The target is ApaG, a protein annotated as a Co2+/Mg2+ efflux protein, from an unclassified Roseateles; the sequence used may be just one domain of it. The site is a surface of beta strands and neighbouring loops, mixing aromatic and aliphatic side chains with polar ones and exposed backbone.

Target sequence: MANPCFSCSVAVQSLPEQTHLEQGLYAFSYTLTIENTGDVMAQLIGRHWEITDARGQVQIVDGLAVVGHQPVLAPGQSFQYSSWAQIGTPQGTMRGRFLCVTEACDIFHAEVAEFLLADSASLH

The binder is an antibody Fv, with residues numbered sequentially along each chain.

Starting design: VH: DVKLVESGGGLVKPGGSLKLSCAASGFTFSKYAMSWVRQTPEKRLEWVAIIYANGAFKYYSDSVKGRFTISRDNAKNTLYLQMSSLKSEDTAMYYCTRALGENDFPNYLAYWGQGTSVTVSS VL: DIQMTQSPASLSASVGETVTITCRASGNVLNNLAWYQQKQGKSPQLLVYNANLLADGVPSRFSGSGSGTQYSLKINSLQPEDFGSYYCQHAFGMRPTFGGGTKLEIK

Predicted complex (target, then binder):
Amino acid sequence: MANPCFSCSVAVQSLPEQTHLEQGLYAFSYTLTIENTGDVMAQLIGRHWEITDARGQVQIVDGLAVVGHQPVLAPGQSFQYSSWAQIGTPQGTMRGRFLCVTEACDIFHAEVAEFLLADSASLH
Amino acid sequence: DVKLVESGGGLVKPGGSLKLSCAASGFTFSKYAMSWVRQTPEKRLEWVAIIYANGAFKYYSDSVKGRFTISRDNAKNTLYLQMSSLKSEDTAMYYCTRALGENDFPNYLAYWGQGTSVTVSS
Amino acid sequence: DIQMTQSPASLSASVGETVTITCRASGNVLNNLAWYQQKQGKSPQLLVYNANLLADGVPSRFSGSGSGTQYSLKINSLQPEDFGSYYCQHAFGMRPTFGGGTKLEIK
């Protein structure tokens, strides 16, 4: 029996040079590493993000691909990319999932657990 | 097929104004960040301005900030660049460009128009 | 803003040779780096994105590499259609910037 699984890890950095305080916008970069920890080859098709600021305002991002790419990963292979987000508060959270498909056309999701969007200095 | 067609360039005196347009087709315009990039006579590429897909966020290079305004009309699939207080150093070929990914923030410029020429000369 | 320093400014090579163009960023761009080709009289075309991914239709003799602040474009076995100008660009943050360009000429 096939066991498809992509595992995701995230690193976050604030972007102080890209933050626009006069507009009330705070920018963060995130780097995702997506690894095929399953036993079958599979392809990332699309993404769903929920980005929540400290006031509870939620942005939804849905789209095909990541950075314009739909990686095909054999077991043990990984793909890493960076992107960024803007929120209306100095801190917030982000969570989501990737829609993926195996060679046999079985659909599965790779979950990205909620992670903090914060400047490391603000955690002082 | 993605198609970007710039227009509105020409010869103008210093201190003058021009408005550039870029007609877009072959994709869902409202889902993509759009940029203006110019190429100087010395063949340097200079990013000029960007407007993100949500329409609310605009960014300008320091050399044009306060003088140029980027805008978009998603109903007409058209990108604009209003240029004011033009200087000789604004002389360049101006390209309309589209981001690679929809709803993405990294600005890889996947599609470029043919360009429209702007000459600022006495 | 992050500044991109590209070298060399010009390069002469023969068909069949392998060349490398380099680009240095003034700060870490986290592999958010692109390479563009501009043939004489044409608009630039995207070659490489995310430091090492080839855009659609780009031949496999092109490859991108690097990390952090240092990136390279390698062209193996040059073909006549490869001569022209090459530019790097960071895509990190809201305000991308370009390198100064490299003109690749036939020897």

Every structure and every verdict on binding here is a computational prediction, not a measurement. At the start, CDR-H3 lies against the target's R47, V67, G68, S83 and W84, with CDR-H2, CDR-L2 and CDR-L3 touching nearby. Binder residues carry VH or VL, and all others belong to the target. Each candidate is compared with its parent, the best design so far.

## VH 59 and 102

VH Y59 rests on H20 and hydrogen-bonds to Q86, while the backbone of VH E102 bonds to R47. How does VH Y59->F/E102->L fare against the parent?

It is predicted to fare far worse, with no reliable binding pose. One mutation removes a hydroxyl and the other replaces a charge with a hydrocarbon. Either could be costly in these polar surroundings.

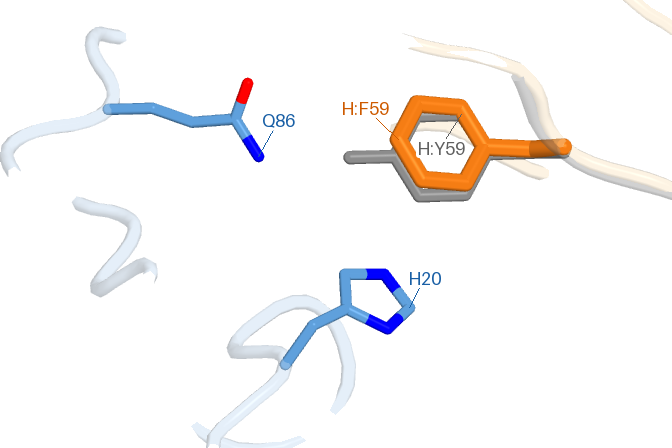
VH Y59->F overlaid on the parent's pose near H20 and Q86, with the old side chain gray, the new one orange and target residues blue. In every panel, a dashed line is a polar contact in that particular model; the text counts only contacts that most of the models share.

## VH 52 and 108

VH Y52 grazes W84, and VH Y108 grazes V67. Is VH Y52->F/Y108->W predicted to be better, worse or the same?

Worse. VH F52 settles against W84 and VH D104 gains a hydrogen bond to S83, but VH W108 gets no more from V67. VL M94 leaves Q86, and VL D1 approaches the like-charged E17. That repulsion may help offset the gains.

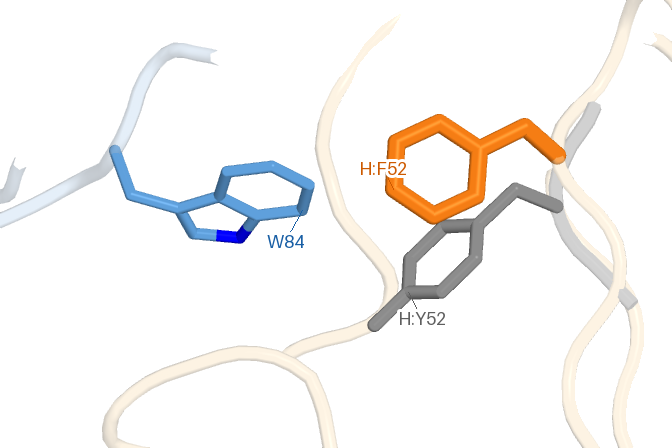
VH Y52->F beside the target's W84.

## VH 101 and VL 50

VH G101 has no lasting target contact, and VL N50 brushes F79, Q80 and Y81. Would VH G101->R/VL N50->D make a stronger or a weaker candidate?

Much weaker, the prediction suggests, and no convincing pose emerges. Arginine may crowd a loop that needs glycine's flexibility, or aspartate may put a charge where nothing balances it.

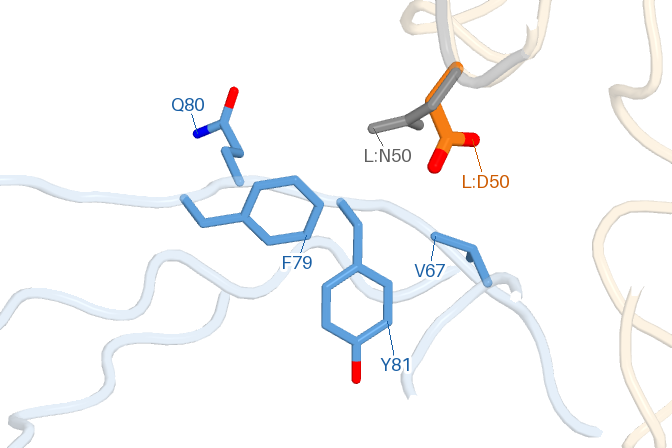
VL N50->D overlaid on the parent's pose near V67, F79, Q80 and Y81.

## An added hydroxyl at VH 105

VH F105 lies against W84. What does VH F105->Y do to predicted binding?

It reduces it sharply, leaving the pose uncertain. Only a hydroxyl is added, so this spot probably lacks either room for it or a hydrogen-bond partner.

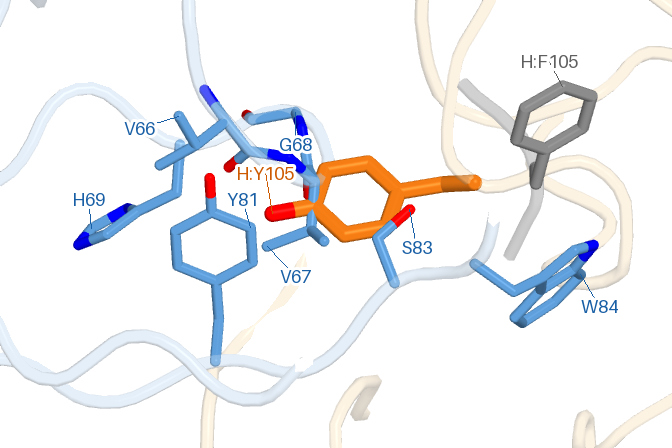
VH F105->Y overlaid on the parent's pose among V67, G68, S83, W84 and their neighbours.

## Valine at VH 108

VH Y108 makes only glancing contact with V67. Would we expect VH Y108->V to bind less well than the parent?

Yes, far weaker binding is expected, with no dependable pose. So light a contact cannot explain this. The ring may instead support CDR-H3 within the antibody.

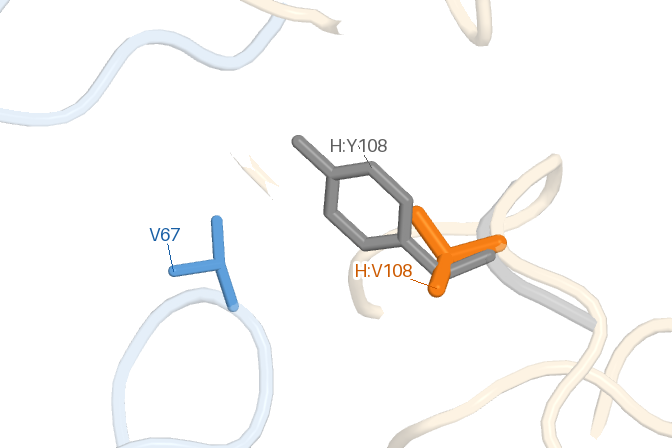
VH Y108->V overlaid on the parent's pose near V67.

## Glutamine at VH 108

Take the same tyrosine at the edge of V67. How does the longer, polar substitution VH Y108->Q fare?

It too is predicted to fare far worse, again without a settled pose. Neither a small hydrophobe nor an amide stands in for tyrosine, which suggests that the ring matters.

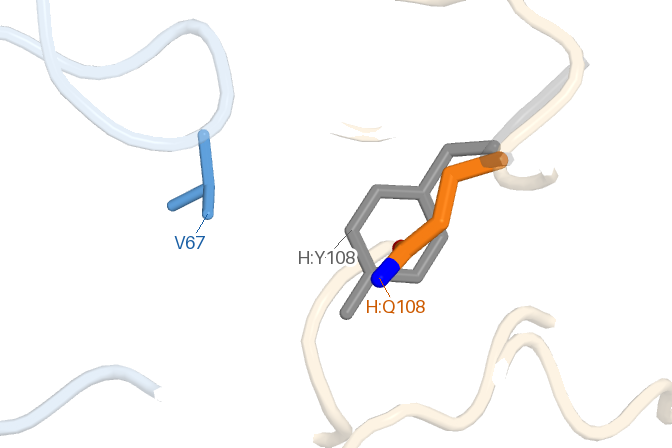
VH Y108->Q overlaid on the parent's pose near V67.

## Methionine at VH 105

Return to VH F105, the ring against W84. Is VH F105->M better, worse or the same for predicted binding?

Better, and it becomes the parent. VH M105 keeps the W84 contact. VH E102 now lies against L64 and hydrogen-bonds to its backbone, while VH D104 packs against R47. A flexible, nonpolar chain probably lets the loop seat more comfortably than either phenylalanine or tyrosine does.

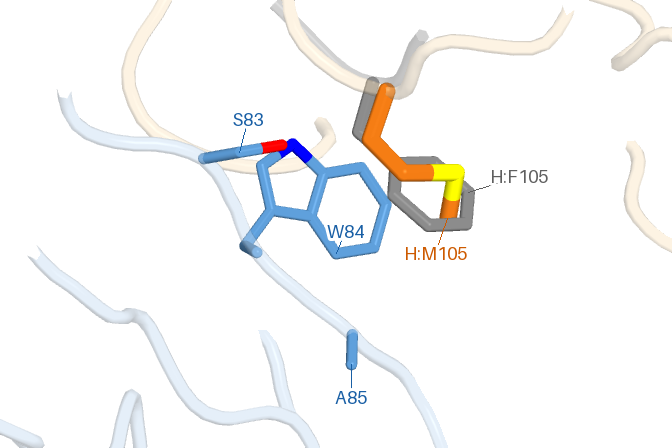
VH F105->M beside S83, W84 and A85.

## VH 104 and VL 50

VH D104 now forms a salt bridge with R47 and hydrogen-bonds to S83 and the V67 backbone. VL N50 still skims F79, Q80 and Y81. Would VH D104->N/VL N50->D be stronger or weaker?

Far weaker, by prediction, with no trustworthy pose. Asparagine keeps the shape of VH D104 but cannot form its salt bridge. Yet VL N50->D also appeared in an earlier poor candidate, so either mutation could be responsible.

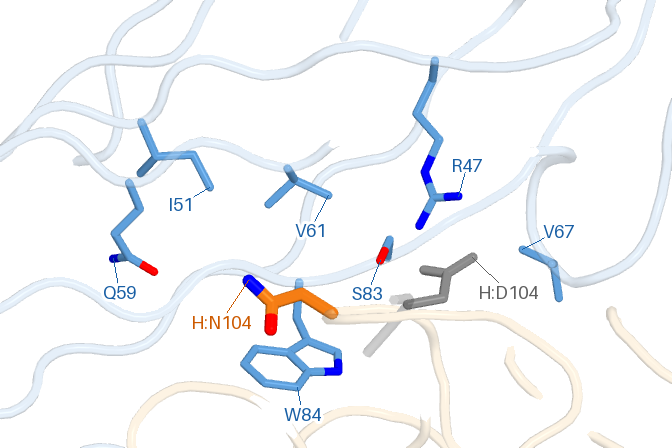
VH D104->N with R47, V67, S83, W84 and other nearby target residues.

## VH 104 and VL 93

VH D104 holds the same bonds to R47, V67 and S83, and VL G93 lightly touches Q18 and W84. What is the predicted effect of VH D104->T/VL G93->A?

A large reduction. VH T104 only brushes R47, V67 and G68, and VH E102 stops packing on L64. VL A93 gains contact with Q18, as does VH P106 with V67. Losing the aspartate's polar network is a plausible cause, although the added methyl in CDR-L3 may contribute.

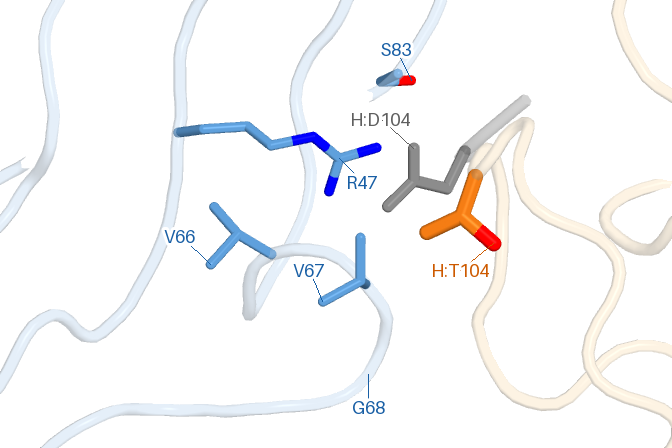
VH D104->T with R47, V66, V67, G68 and S83.

## VH 99 and VL 92

VH A99 makes no regular target contact, whereas VL F92 lies on L15 and S29. Would we expect VH A99->V/VL F92->G to bind less well?

No, better binding is expected, and both mutations are carried forward. Neither new residue holds on to the target, and packing is lost at L64, R47 and Q86. However, the backbone of VH M105 gains a hydrogen bond to W84. Removing the ring or filling space beneath CDR-H3 may let the loops sit better, but the contacts alone leave the gain largely unexplained.

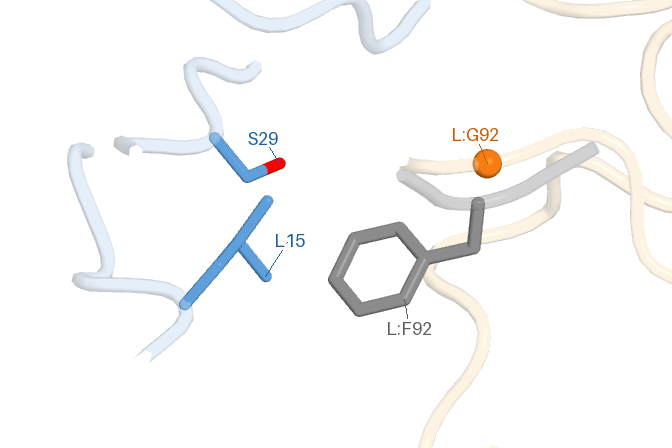
VL F92->G near L15 and S29.

## Glycine at VL 50

In this parent, VL N50 hydrogen-bonds to the Q80 backbone. How does VL N50->G fare?

It is predicted to fare far worse. The bond disappears and VL L53 loses H69, despite new contacts from VH F57 to Q86 and from the VL R95 backbone to Q18. The amide probably anchors CDR-L2. That would also fit both aspartate candidates, since a charged aspartate side chain cannot donate a hydrogen bond.

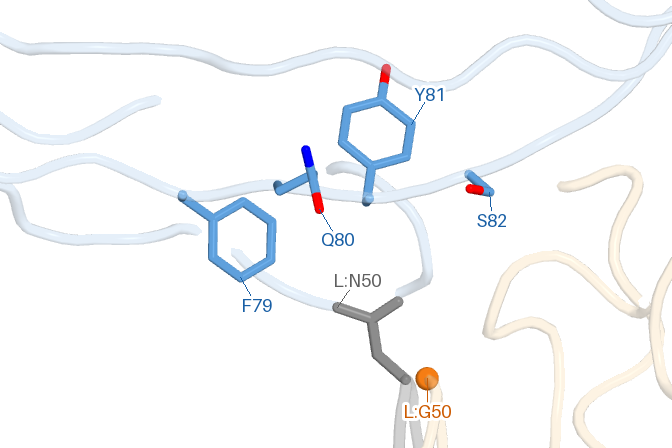
VL N50->G beside F79, Q80, Y81 and S82.

## VL 32 and 53

VL N32 sits against S82, and VL L53 against H69 and F79. Is VL N32->R/L53->I predicted to be better, worse or the same?

Far worse, and the model finds no firm pose. Arginine may be too long for the space by S82, or isoleucine's earlier branch may spoil the leucine's fit. The pair cannot tell us which.

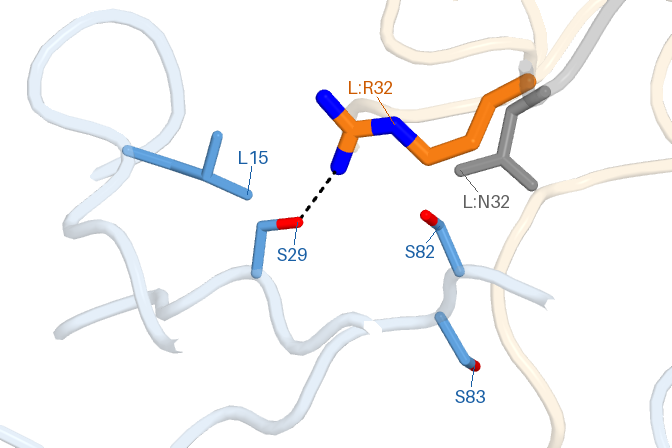
VL N32->R near L15, S29, S82 and S83.

## VH 106 and VL 95

VH P106 rests on S83, and VL R95 just reaches E17 and Q18. Would VH P106->V/VL R95->T be stronger or weaker?

Stronger, the prediction indicates, so this is the new parent. VH V106 covers both V67 and S83, while VL T95 only grazes Q18. VH Y59 gains W84, and VL L30 trades a backbone hydrogen bond to S82 for packing against it. Valine may fill this partly nonpolar patch better, though the credit belongs to the pair.

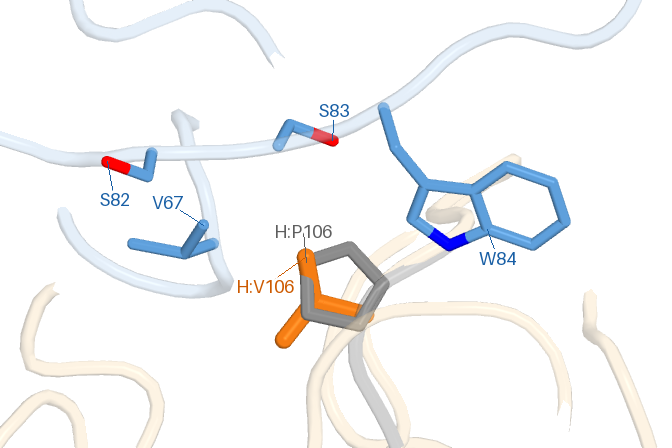
VH P106->V with V67, S82, S83 and W84.

## VH 57 and 102

VH F57 lies on Q86. VH E102 bonds to R47 through its own backbone, and also to the backbone of L64. What does VH F57->T/E102->Q do to predicted binding?

There is no meaningful shift, and the parent stays. VH T57 loses touch with the target, while VH Q102 keeps both bonds and packs against L64. Neither the ring nor the charge seems essential, unless the two effects cancel.

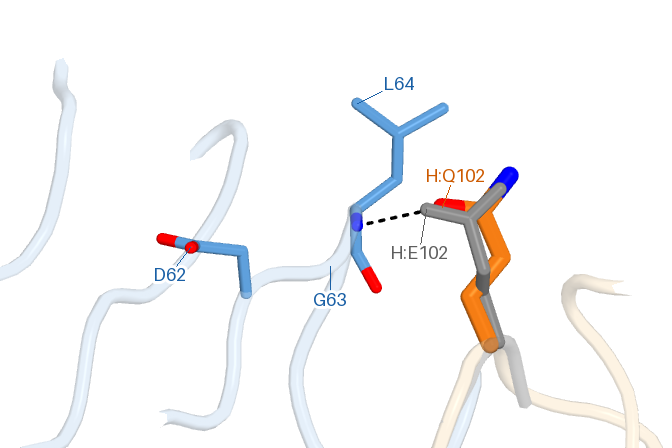
VH E102->Q beside D62, G63 and L64.

## VH 52 and 100

VH Y52 skims W84, and VH L100 rests on G68. Would we expect VH Y52->F/L100->V to bind less well?

Yes, much weaker binding is expected. VH F52 packs against W84 and VH V100 keeps G68, but VH V106 cedes V67 to VH Y108. VL Y49 loses H69, and VL L30 reverts to its backbone bond with S82. The shorter side chain or the missing hydroxyl may shift the loops. Both candidates carrying VH F52 rank lower despite its closer contact.

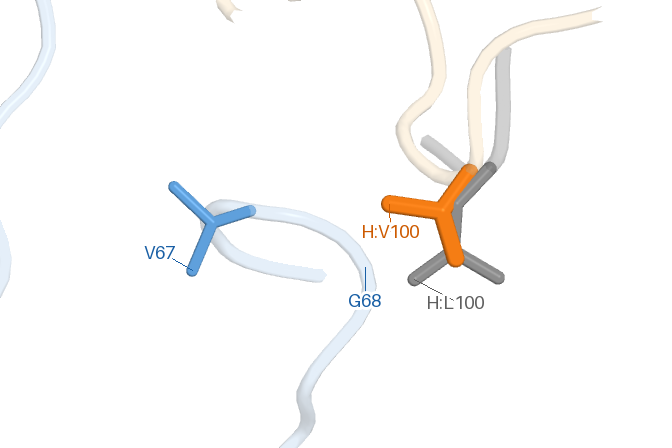
VH L100->V near V67 and G68.

## VL 96

VL P96 has no consistent contact with the target. How does VL P96->L fare?

It is predicted to fare about equally, so the parent is kept. The leucine also stays clear of the target, while VH E102 gains G63 and VH Y59 loses W84. This position probably tolerates the change because it lies outside the contact surface.

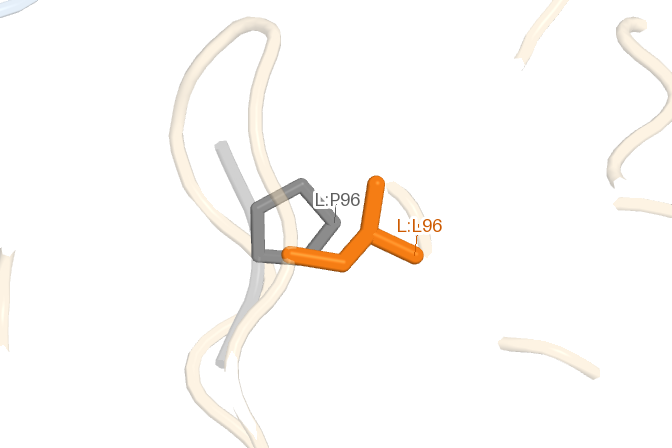
VL P96->L, with no target residue close enough to draw.

## The resulting design

The best design carries VH A99->V/F105->M/P106->V and VL F92->G/R95->T. It is predicted to bind far better than the start, with a confidently modelled interface.

Final design: VH: DVKLVESGGGLVKPGGSLKLSCAASGFTFSKYAMSWVRQTPEKRLEWVAIIYANGAFKYYSDSVKGRFTISRDNAKNTLYLQMSSLKSEDTAMYYCTRVLGENDMVNYLAYWGQGTSVTVSS VL: DIQMTQSPASLSASVGETVTITCRASGNVLNNLAWYQQKQGKSPQLLVYNANLLADGVPSRFSGSGSGTQYSLKINSLQPEDFGSYYCQHAGGMTPTFGGGTKLEIK

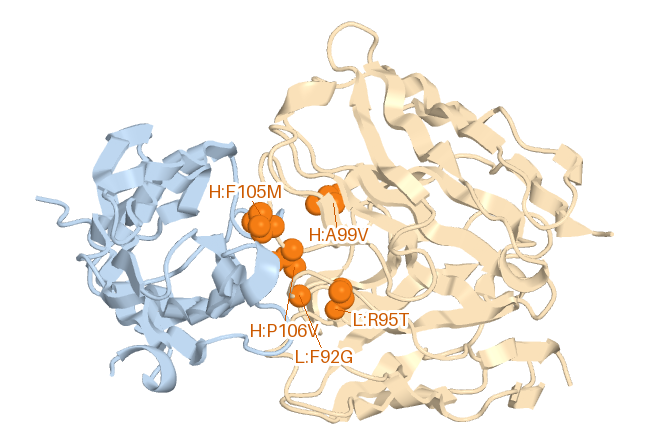
The final complex, with the target pale blue, the binder pale orange and the side chains that differ from the start as orange spheres.

What, then, does this target want? The predictions favor a close fit around W84, which meets VH Y59, VH M105, VL M94 and the backbone of VL G93. At VH 105 they prefer flexible methionine to phenylalanine, and strongly disfavor tyrosine. Beside it, they favor valine at VH 106 over V67 and S83, with VH L100 retained on G68.

They also favor polar side chains that reach the target's backbone: VH E102 to L64, VH N103 to D62, VH D104 to V67, VL N32 to S82 and VL N50 to Q80. Glutamine appears acceptable at VH 102. Aspartate remains the safer choice at VH 104, although its R47 salt bridge is not among the final contacts. VL L53 supplies nonpolar contact with H69 and F79, and small residues at VL 92 and 95 suit the design, though each arrived with a second mutation.

The clearest things to avoid are stripping the amide from VL 50 and replacing VH Y108 with valine or glutamine. Paired mutations also argue for caution with aspartate at VL 50, arginine at VH 101 or VL 32, and loss of the hydroxyl at VH 52 or 59. Throughout, the predictions favor well-seated loops over simply adding contacts.